The target was a SUF system NifU family Fe-S cluster assembly protein from a Chloroflexota bacterium.

Target sequence: MDNLYRDFILEHYRTPHNKGHLDPHDLEFADSNPTCGDEMSMTIQLDESREHIADVAFDGRGCAISQASASILTDDLRGKSLDAIKAMDPKELLDELGVPIGPARLKCALLSYKVLQGAVRGSEVAWPKEAEAVAGA

Starting antibody Fv, with heavy (HC) and light (LC) chains each numbered sequentially: VH: QVQLQESGPGLVKPSETLSLTCTVSGYSISNGFTWNWIRQPFGKGLEWMGYISYDGSTGFNPSLKNRVTISRDTSKNQFSLKLSSVTAADTAVYYCARLSDYPESHYWGQGTTVTVSS VL: DIQMTQSPSSLSASVGDRVTITCRASQDISYDLNWYQQKPGKAPKLLIYYADLLNSGVPSRFSGSGSGTDYTFTISSLQPEDIATYFCQQDYDYPFTFGGGTKLEIK

This is the structural model for those sequences.
Amino acid sequence: MDNLYRDFILEHYRTPHNKGHLDPHDLEFADSNPTCGDEMSMTIQLDESREHIADVAFDGRGCAISQASASILTDDLRGKSLDAIKAMDPKELLDELGVPIGPARLKCALLSYKVLQGAVRGSEVAWPKEAEAVAGA
Amino acid sequence: QVQLQESGPGLVKPSETLSLTCTVSGYSISNGFTWNWIRQPFGKGLEWMGYISYDGSTGFNPSLKNRVTISRDTSKNQFSLKLSSVTAADTAVYYCARLSDYPESHYWGQGTTVTVSS
Amino acid sequence: DIQMTQSPSSLSASVGDRVTITCRASQDISYDLNWYQQKPGKAPKLLIYYADLLNSGVPSRFSGSGSGTDYTFTISSLQPEDIATYFCQQDYDYPFTFGGGTKLEIK
Repeated sequence: MDNLYRDFILEHYRTPHNKGHLDPHDLEFADSNPTCGDEMSMTIQLDESREHIADVAFDGRGCAISQASASILTDDLRGKSLDAIKAMDPKELLDELGVPIGPARLKCALLSYKVLQGAVRGSEVAWPKEAEAVAGA
Repeated sequence: QVQLQESGPGLVKPSETLSLTCTVSGYSISNGFTWNWIRQPFGKGLEWMGYISYDGSTGFNPSLKNRVTISRDTSKNQFSLKLSSVTAADTAVYYCARLSDYPESHYWGQGTTVTVSS
Repeated sequence: DIQMTQSPSSLSASVGDRVTITCRASQDISYDLNWYQQKPGKAPKLLIYYADLLNSGVPSRFSGSGSGTDYTFTISSLQPEDIATYFCQQDYDYPFTFGGGTKLEIK
């Protein structure tokens, strides 16, 4: 069971879905996890109503978990409303990864979520509570 | 290219404070990452001692409790280790390192030997 | 703290042999395991990260595997330049911890 989810993560890391930059785009945001040196941006095209995501891309650098997380997350966005994105539970993204994420890697796993929220909301957002806390750090 | 280099006294008397400095070139320590101290007693395994982060926050190995302090001087691009009340058990090679969740961002100093002896 | 138990503590093998080193964590570390090579008088060099991903420039004869608590490092065909001590290290949770090391010698 764990090996199947690990292979899923590695597939998304080695061959990321939706990696790139959309030009033109309606929404854009960039953010980072400087502790680990992860950097990420997203560009979003909206539909004609400007209420739903028509297309999305992410770019950046980081560890296997941060890149795979972005690939997995962005696969699920087309057709979703901006309100649905704002209401998205970050725990659902952690569950989609399919393996336990250690305390030291929670920000790696959730950077994509943080960037997406920033893009949709138009400003930097706080780390979700699920991304804290590294014991003794 | 990022380089880390340890400096400090090679001999420290028991009960005194061990003090080491890591000089970083090729990257500003205030721009990202954790900046770590790791030690290795001769013929033994490695022990992570603690870090100072890009934002000045610190974390320490509980096994070292209140004996360890890590600080930085961003104007010199340096971070430093102090280990108080040393004994012979603290004799080791001390490394500074930039650790990261991906390998091209890992850098280690070459290490410096500190002997605790009267 | 997560304890890392590495075995064997020393190993002697011939050029061309397959070499296997194991690490067991005291709890599930979910692939957050690195393997280092350390030559005498040098700092550790990262070979493998995230259990089985090779660091850039590392020869393909080096590999890692495992899951949960049990991880394995393999050299498929031992070369003379592989004389070193090898360490595993978990980066699942602080404090980061290392295995005791395996000193590899060539007959």

Every structure and binding outcome here came from computation, and none from experiment.

The first candidate was LC S30D, in CDR-L1. The serine lay against target P100 and hydrogen-bonded to its backbone. Computed binding went down. Aspartate still touched P100 but lost the hydrogen bond, probably because a carboxylate cannot donate one as a hydroxyl can. The starting design remained the current lead.

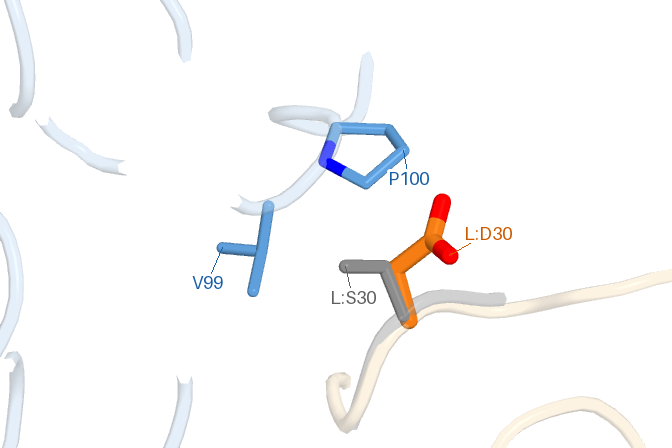
LC S30D beside target V99 and P100, with the old side chain gray, the new one orange and target residues blue. Only one of the repeated predictions is pictured each time, with dashes for its possible hydrogen bonds; only those that persist from model to model count as bonds in the text.

Next came HC Y102R, in CDR-H3, where tyrosine hydrogen-bonded to the backbone of target G37 and rested against G37, G62 and C63. The predicted effect was positive, and this candidate became the current lead. Arginine kept the G37 bond and the contacts with G62 and C63, while adding a hydrogen bond to the C36 backbone and a salt bridge with D38. These gains apparently outweighed the cost of approaching the target's positively charged R61.

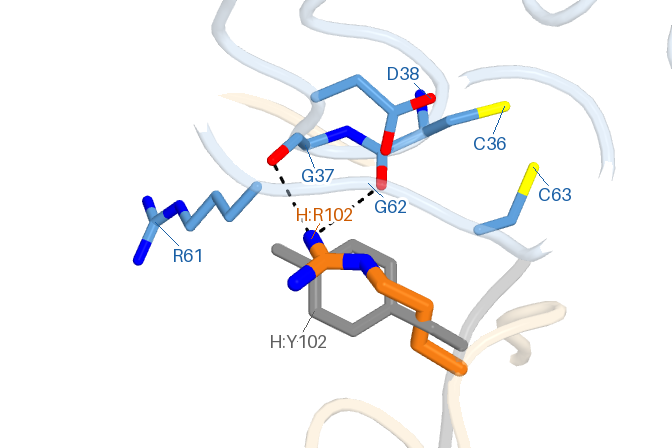
HC Y102R among target C36, G37, D38, R61, G62 and C63.

LC A51D, in CDR-L2, replaced an alanine that only grazed target R6. Computed binding was essentially unchanged, and the substitution was not kept. Aspartate hardly reached R6 either and formed no salt bridge, suggesting that a nearby opposite charge offers little without suitable geometry.

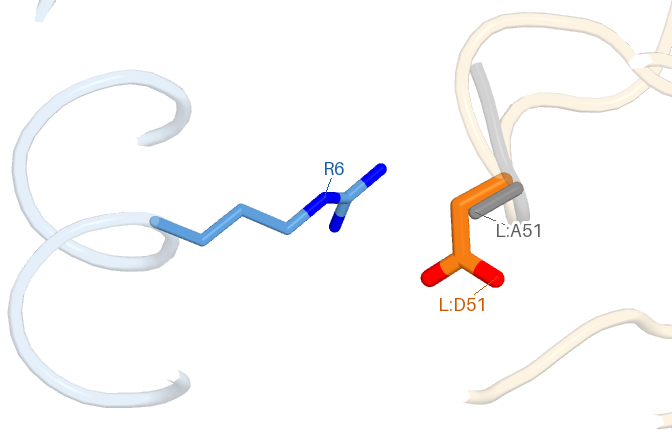
LC A51D near target R6.

HC R102D reversed the charge of the arginine that paired with target D38, bonded to the C36 and G37 backbone and touched G62 and C63. This candidate was predicted to bind more weakly than the current lead, so arginine stayed. Aspartate made no lasting contact with the target. It was probably too short to reach the same partners, and its charge would have been unwelcome near target D38.

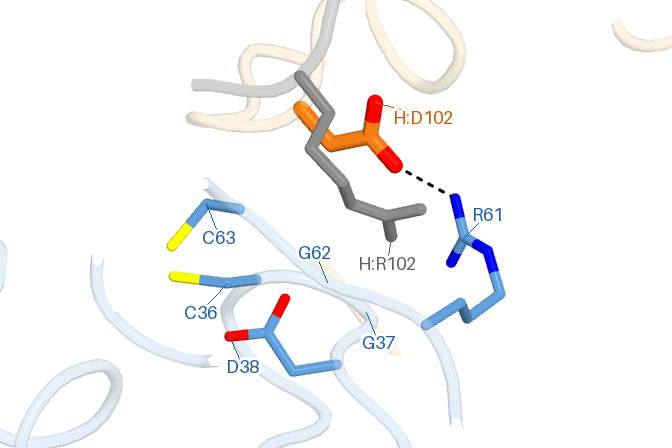
HC R102D with target C36 to D38 and R61 to C63.

In CDR-L3, LC Y92W enlarged an aromatic residue that lay along target I101, G102 and P103 and shared a backbone-to-backbone hydrogen bond with A104. The predicted effect was neutral, and tyrosine was retained. Tryptophan preserved those interactions and also reached target P100, but the tyrosine may already have covered the useful part of this surface.

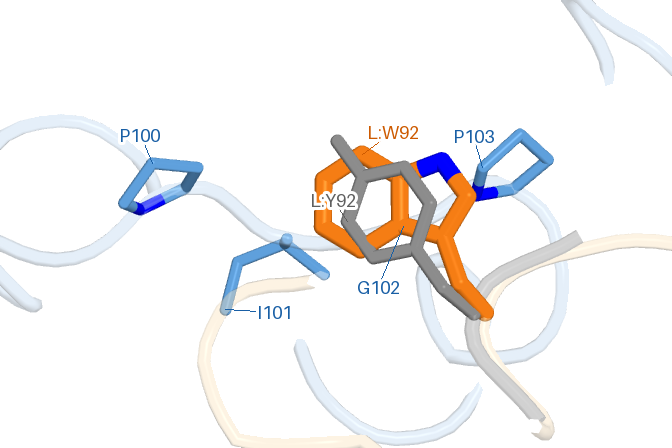
LC Y92W along target P100, I101, G102 and P103.

LC D52S removed the CDR-L2 aspartate that formed a salt bridge with target R6. Computed binding held about steady, leaving the current lead in place. Serine hydrogen-bonded to R6 instead, which may have compensated. Salt bridges often yield little net gain, because both charges must give up favorable interactions with water.

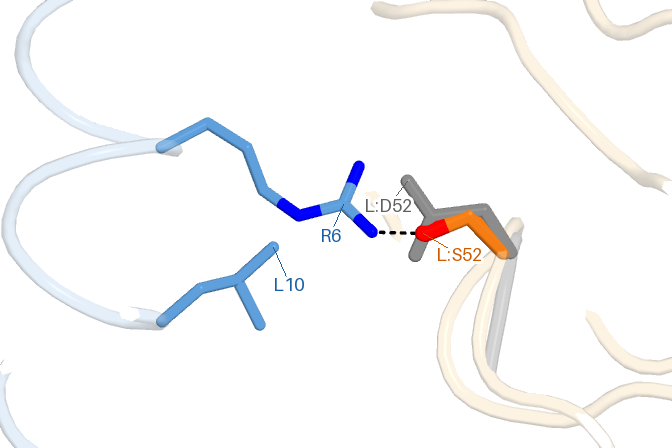
LC D52S next to target R6 and L10.

LC Y92R put a flexible, charged side chain in place of the ring covering target I101 to P103. Here the predicted effect was negative, and the substitution was dropped. Arginine kept the backbone bond with target A104 and the G102 contact, but no longer lay against I101 or P103. It also hydrogen-bonded to the target P100 backbone, while LC S30 lost its own bond there. Since tryptophan had been tolerated, the loss of a broad aromatic face was a plausible cause, perhaps compounded by competition with the serine.

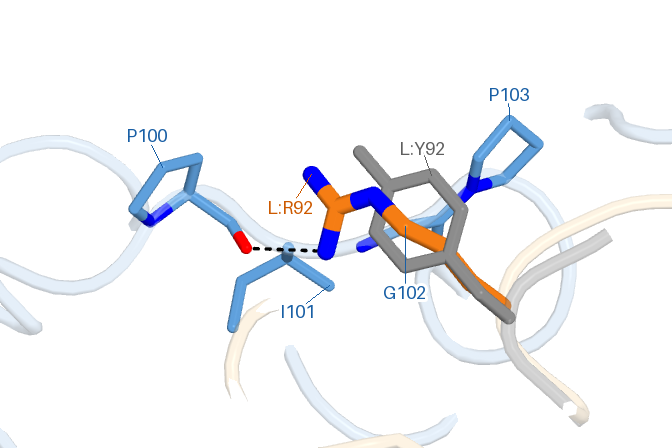
LC Y92R beside target P100 to P103.

The next candidate carried HC G32Y, in CDR-H1, where glycine had only slight contact with target P34. Computed binding went up, and the substitution joined HC Y102R in the current lead. Tyrosine settled against target S32, P34, G37 and E39 and hydrogen-bonded to E39, so it probably helped by filling unused space with a ring and a well-placed polar group. CDR-H3 contacts shifted too: HC S100 and HC D101 gained interactions with target C36, while HC D101 lost a salt bridge to target R105 and HC R102 lost touch with target C63.

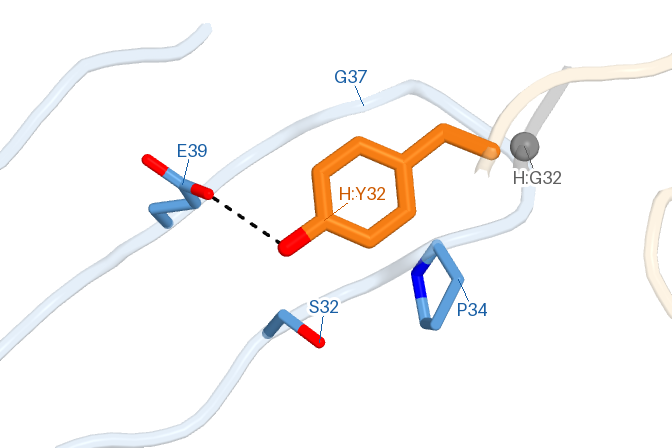
HC G32Y with target S32, P34, G37 and E39.

HC D101F, in CDR-H3, replaced an aspartate that touched target C36, C63 and C108 and sat close to the similarly charged D38. The candidate was predicted to bind more tightly and became the current lead. Phenylalanine nestled against target C36, A104, R105 and C108. Nearby, HC R102 regained target C63 and LC D91 added a backbone hydrogen bond with target R105, although HC S100 lost its bond to target C36. A nonpolar ring likely suited this cysteine-lined site better than a carboxylate, while also removing the repulsion from D38.

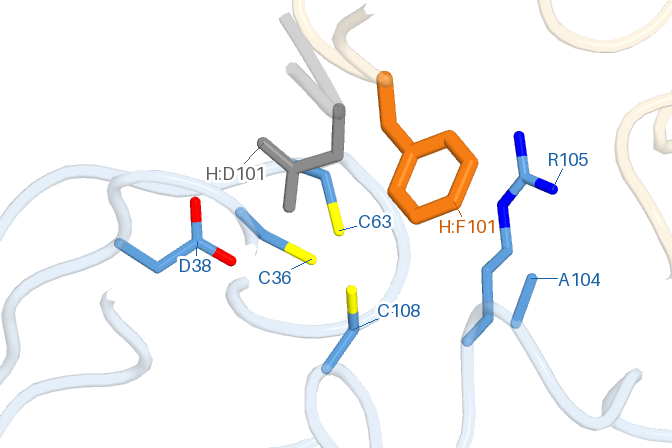
HC D101F among target C36, D38, C63, A104, R105 and C108.

LC Y31T shortened a CDR-L1 residue that leaned on target R6 and hydrogen-bonded to the backbone of target D2. There was little change in computed binding, and tyrosine stayed. Threonine still touched R6 and hydrogen-bonded to it in place of D2, while LC Y50 lost contact with target I65. The exchange appeared to be roughly even.

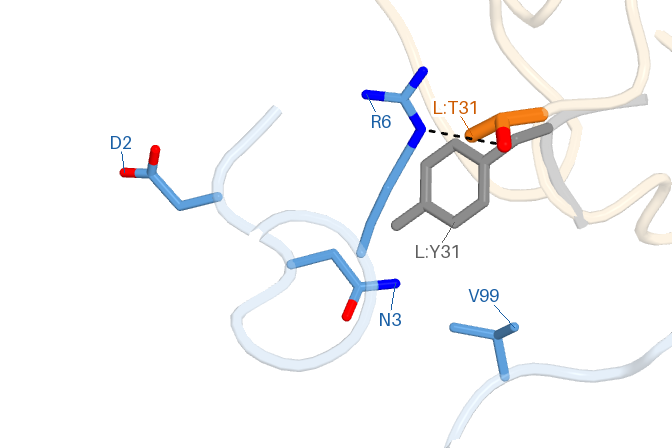
LC Y31T near target D2, N3, R6 and V99.

With HC R102F, a nonpolar ring replaced the arginine, which at this stage paired with target D38, bonded to the G37 backbone and lay against R61, G62 and C63. Computed binding went down, so the current lead kept its arginine. Phenylalanine covered target G37 and R61 to C63 but made neither polar interaction, and LC D91 lost its backbone bond with target R105. Arginine had now outperformed tyrosine, aspartate and phenylalanine, pointing to the D38 salt bridge as its likely advantage.

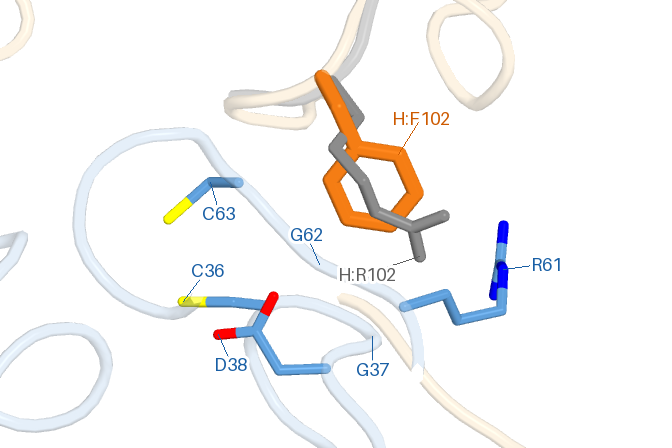
HC R102F beside target C36 to D38 and R61 to C63.

HC F33Y added a hydroxyl to a CDR-H1 residue that touched target C36 and G37 and made a backbone-to-backbone hydrogen bond with P34. This candidate was predicted to bind about as well as the current lead and was not carried forward. The contacts were the same, so the hydroxyl seemed to find no partner.

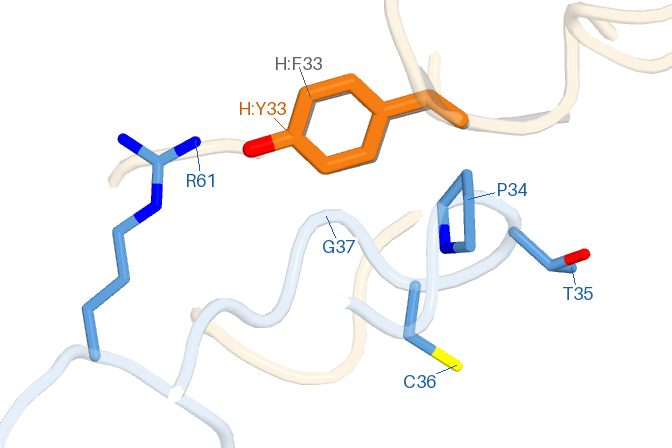
HC F33Y with target P34, T35, C36, G37 and R61.

HC F101W introduced a larger ring where phenylalanine met target C36, A104, R105 and C108. The predicted effect was negative, and phenylalanine was retained. Tryptophan traded the C108 contact for one with target C63, and LC Y94 gained contact with target A104. However, LC D32 no longer packed against target R105, LC D91 lost its backbone bond with that residue, and LC Y50 lost touch with target A64. The extra bulk probably disturbed the fit of the neighboring light chain.

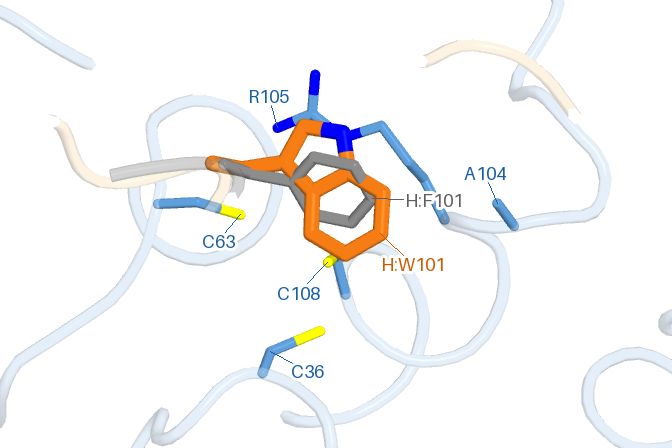
HC F101W among target C36, C63, A104, R105 and C108.

LC Y50L, in CDR-L2, replaced a tyrosine that contacted target R6, L10, A64 and I65 and made a backbone hydrogen bond with R6. Computed binding stayed about level, and the substitution was not adopted. Leucine kept the hydrogen bond but none of the packing. The contacts did not explain why that loss cost so little.

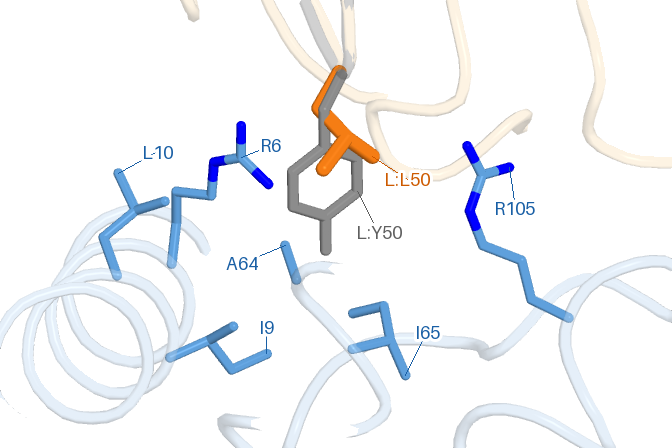
LC Y50L near target R6, I9, L10, A64, I65 and R105.

The best design overall combined HC G32Y, HC D101F and HC Y102R. It was predicted to bind far more tightly than the starting antibody, and its interface was modelled with confidence.

Final sequence: VH: QVQLQESGPGLVKPSETLSLTCTVSGYSISNYFTWNWIRQPFGKGLEWMGYISYDGSTGFNPSLKNRVTISRDTSKNQFSLKLSSVTAADTAVYYCARLSFRPESHYWGQGTTVTVSS VL: DIQMTQSPSSLSASVGDRVTITCRASQDISYDLNWYQQKPGKAPKLLIYYADLLNSGVPSRFSGSGSGTDYTFTISSLQPEDIATYFCQQDYDYPFTFGGGTKLEIK

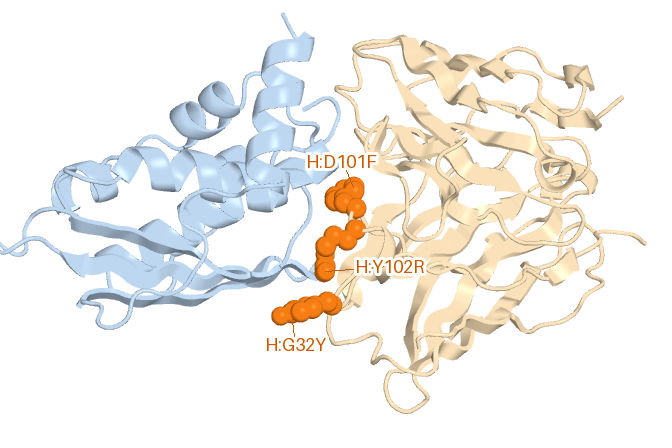
The whole final complex, with the target pale blue, the binder pale orange and the side chains of HC Y32, HC F101 and HC R102 as orange spheres.

Taken together, the predictions favored a heavy chain fitted closely around the target's cysteines and the residues flanking C36. They preferred arginine at HC 102, long and positive enough to reach target D38 and the adjacent backbone. At HC 101 they preferred a medium-sized nonpolar ring against target C36, A104, R105 and C108, and at HC 32 a tyrosine that covered target P34 and bonded to E39.

On the light chain, they favored a hydrogen-bond donor at LC 30 for the target P100 backbone and an aromatic residue at LC 92 along target G102 and P103. LC D32 and LC D91 formed salt bridges with target R105, though neither was varied. LC 31, 50, 51 and 52, around target R6, each tolerated a substitution without predicted gain, as did HC 33. The choices to avoid, by these predictions, were aspartate at LC 30, HC 101 or HC 102, an aromatic ring in place of HC R102, arginine at LC 92, and a ring as large as tryptophan at HC 101.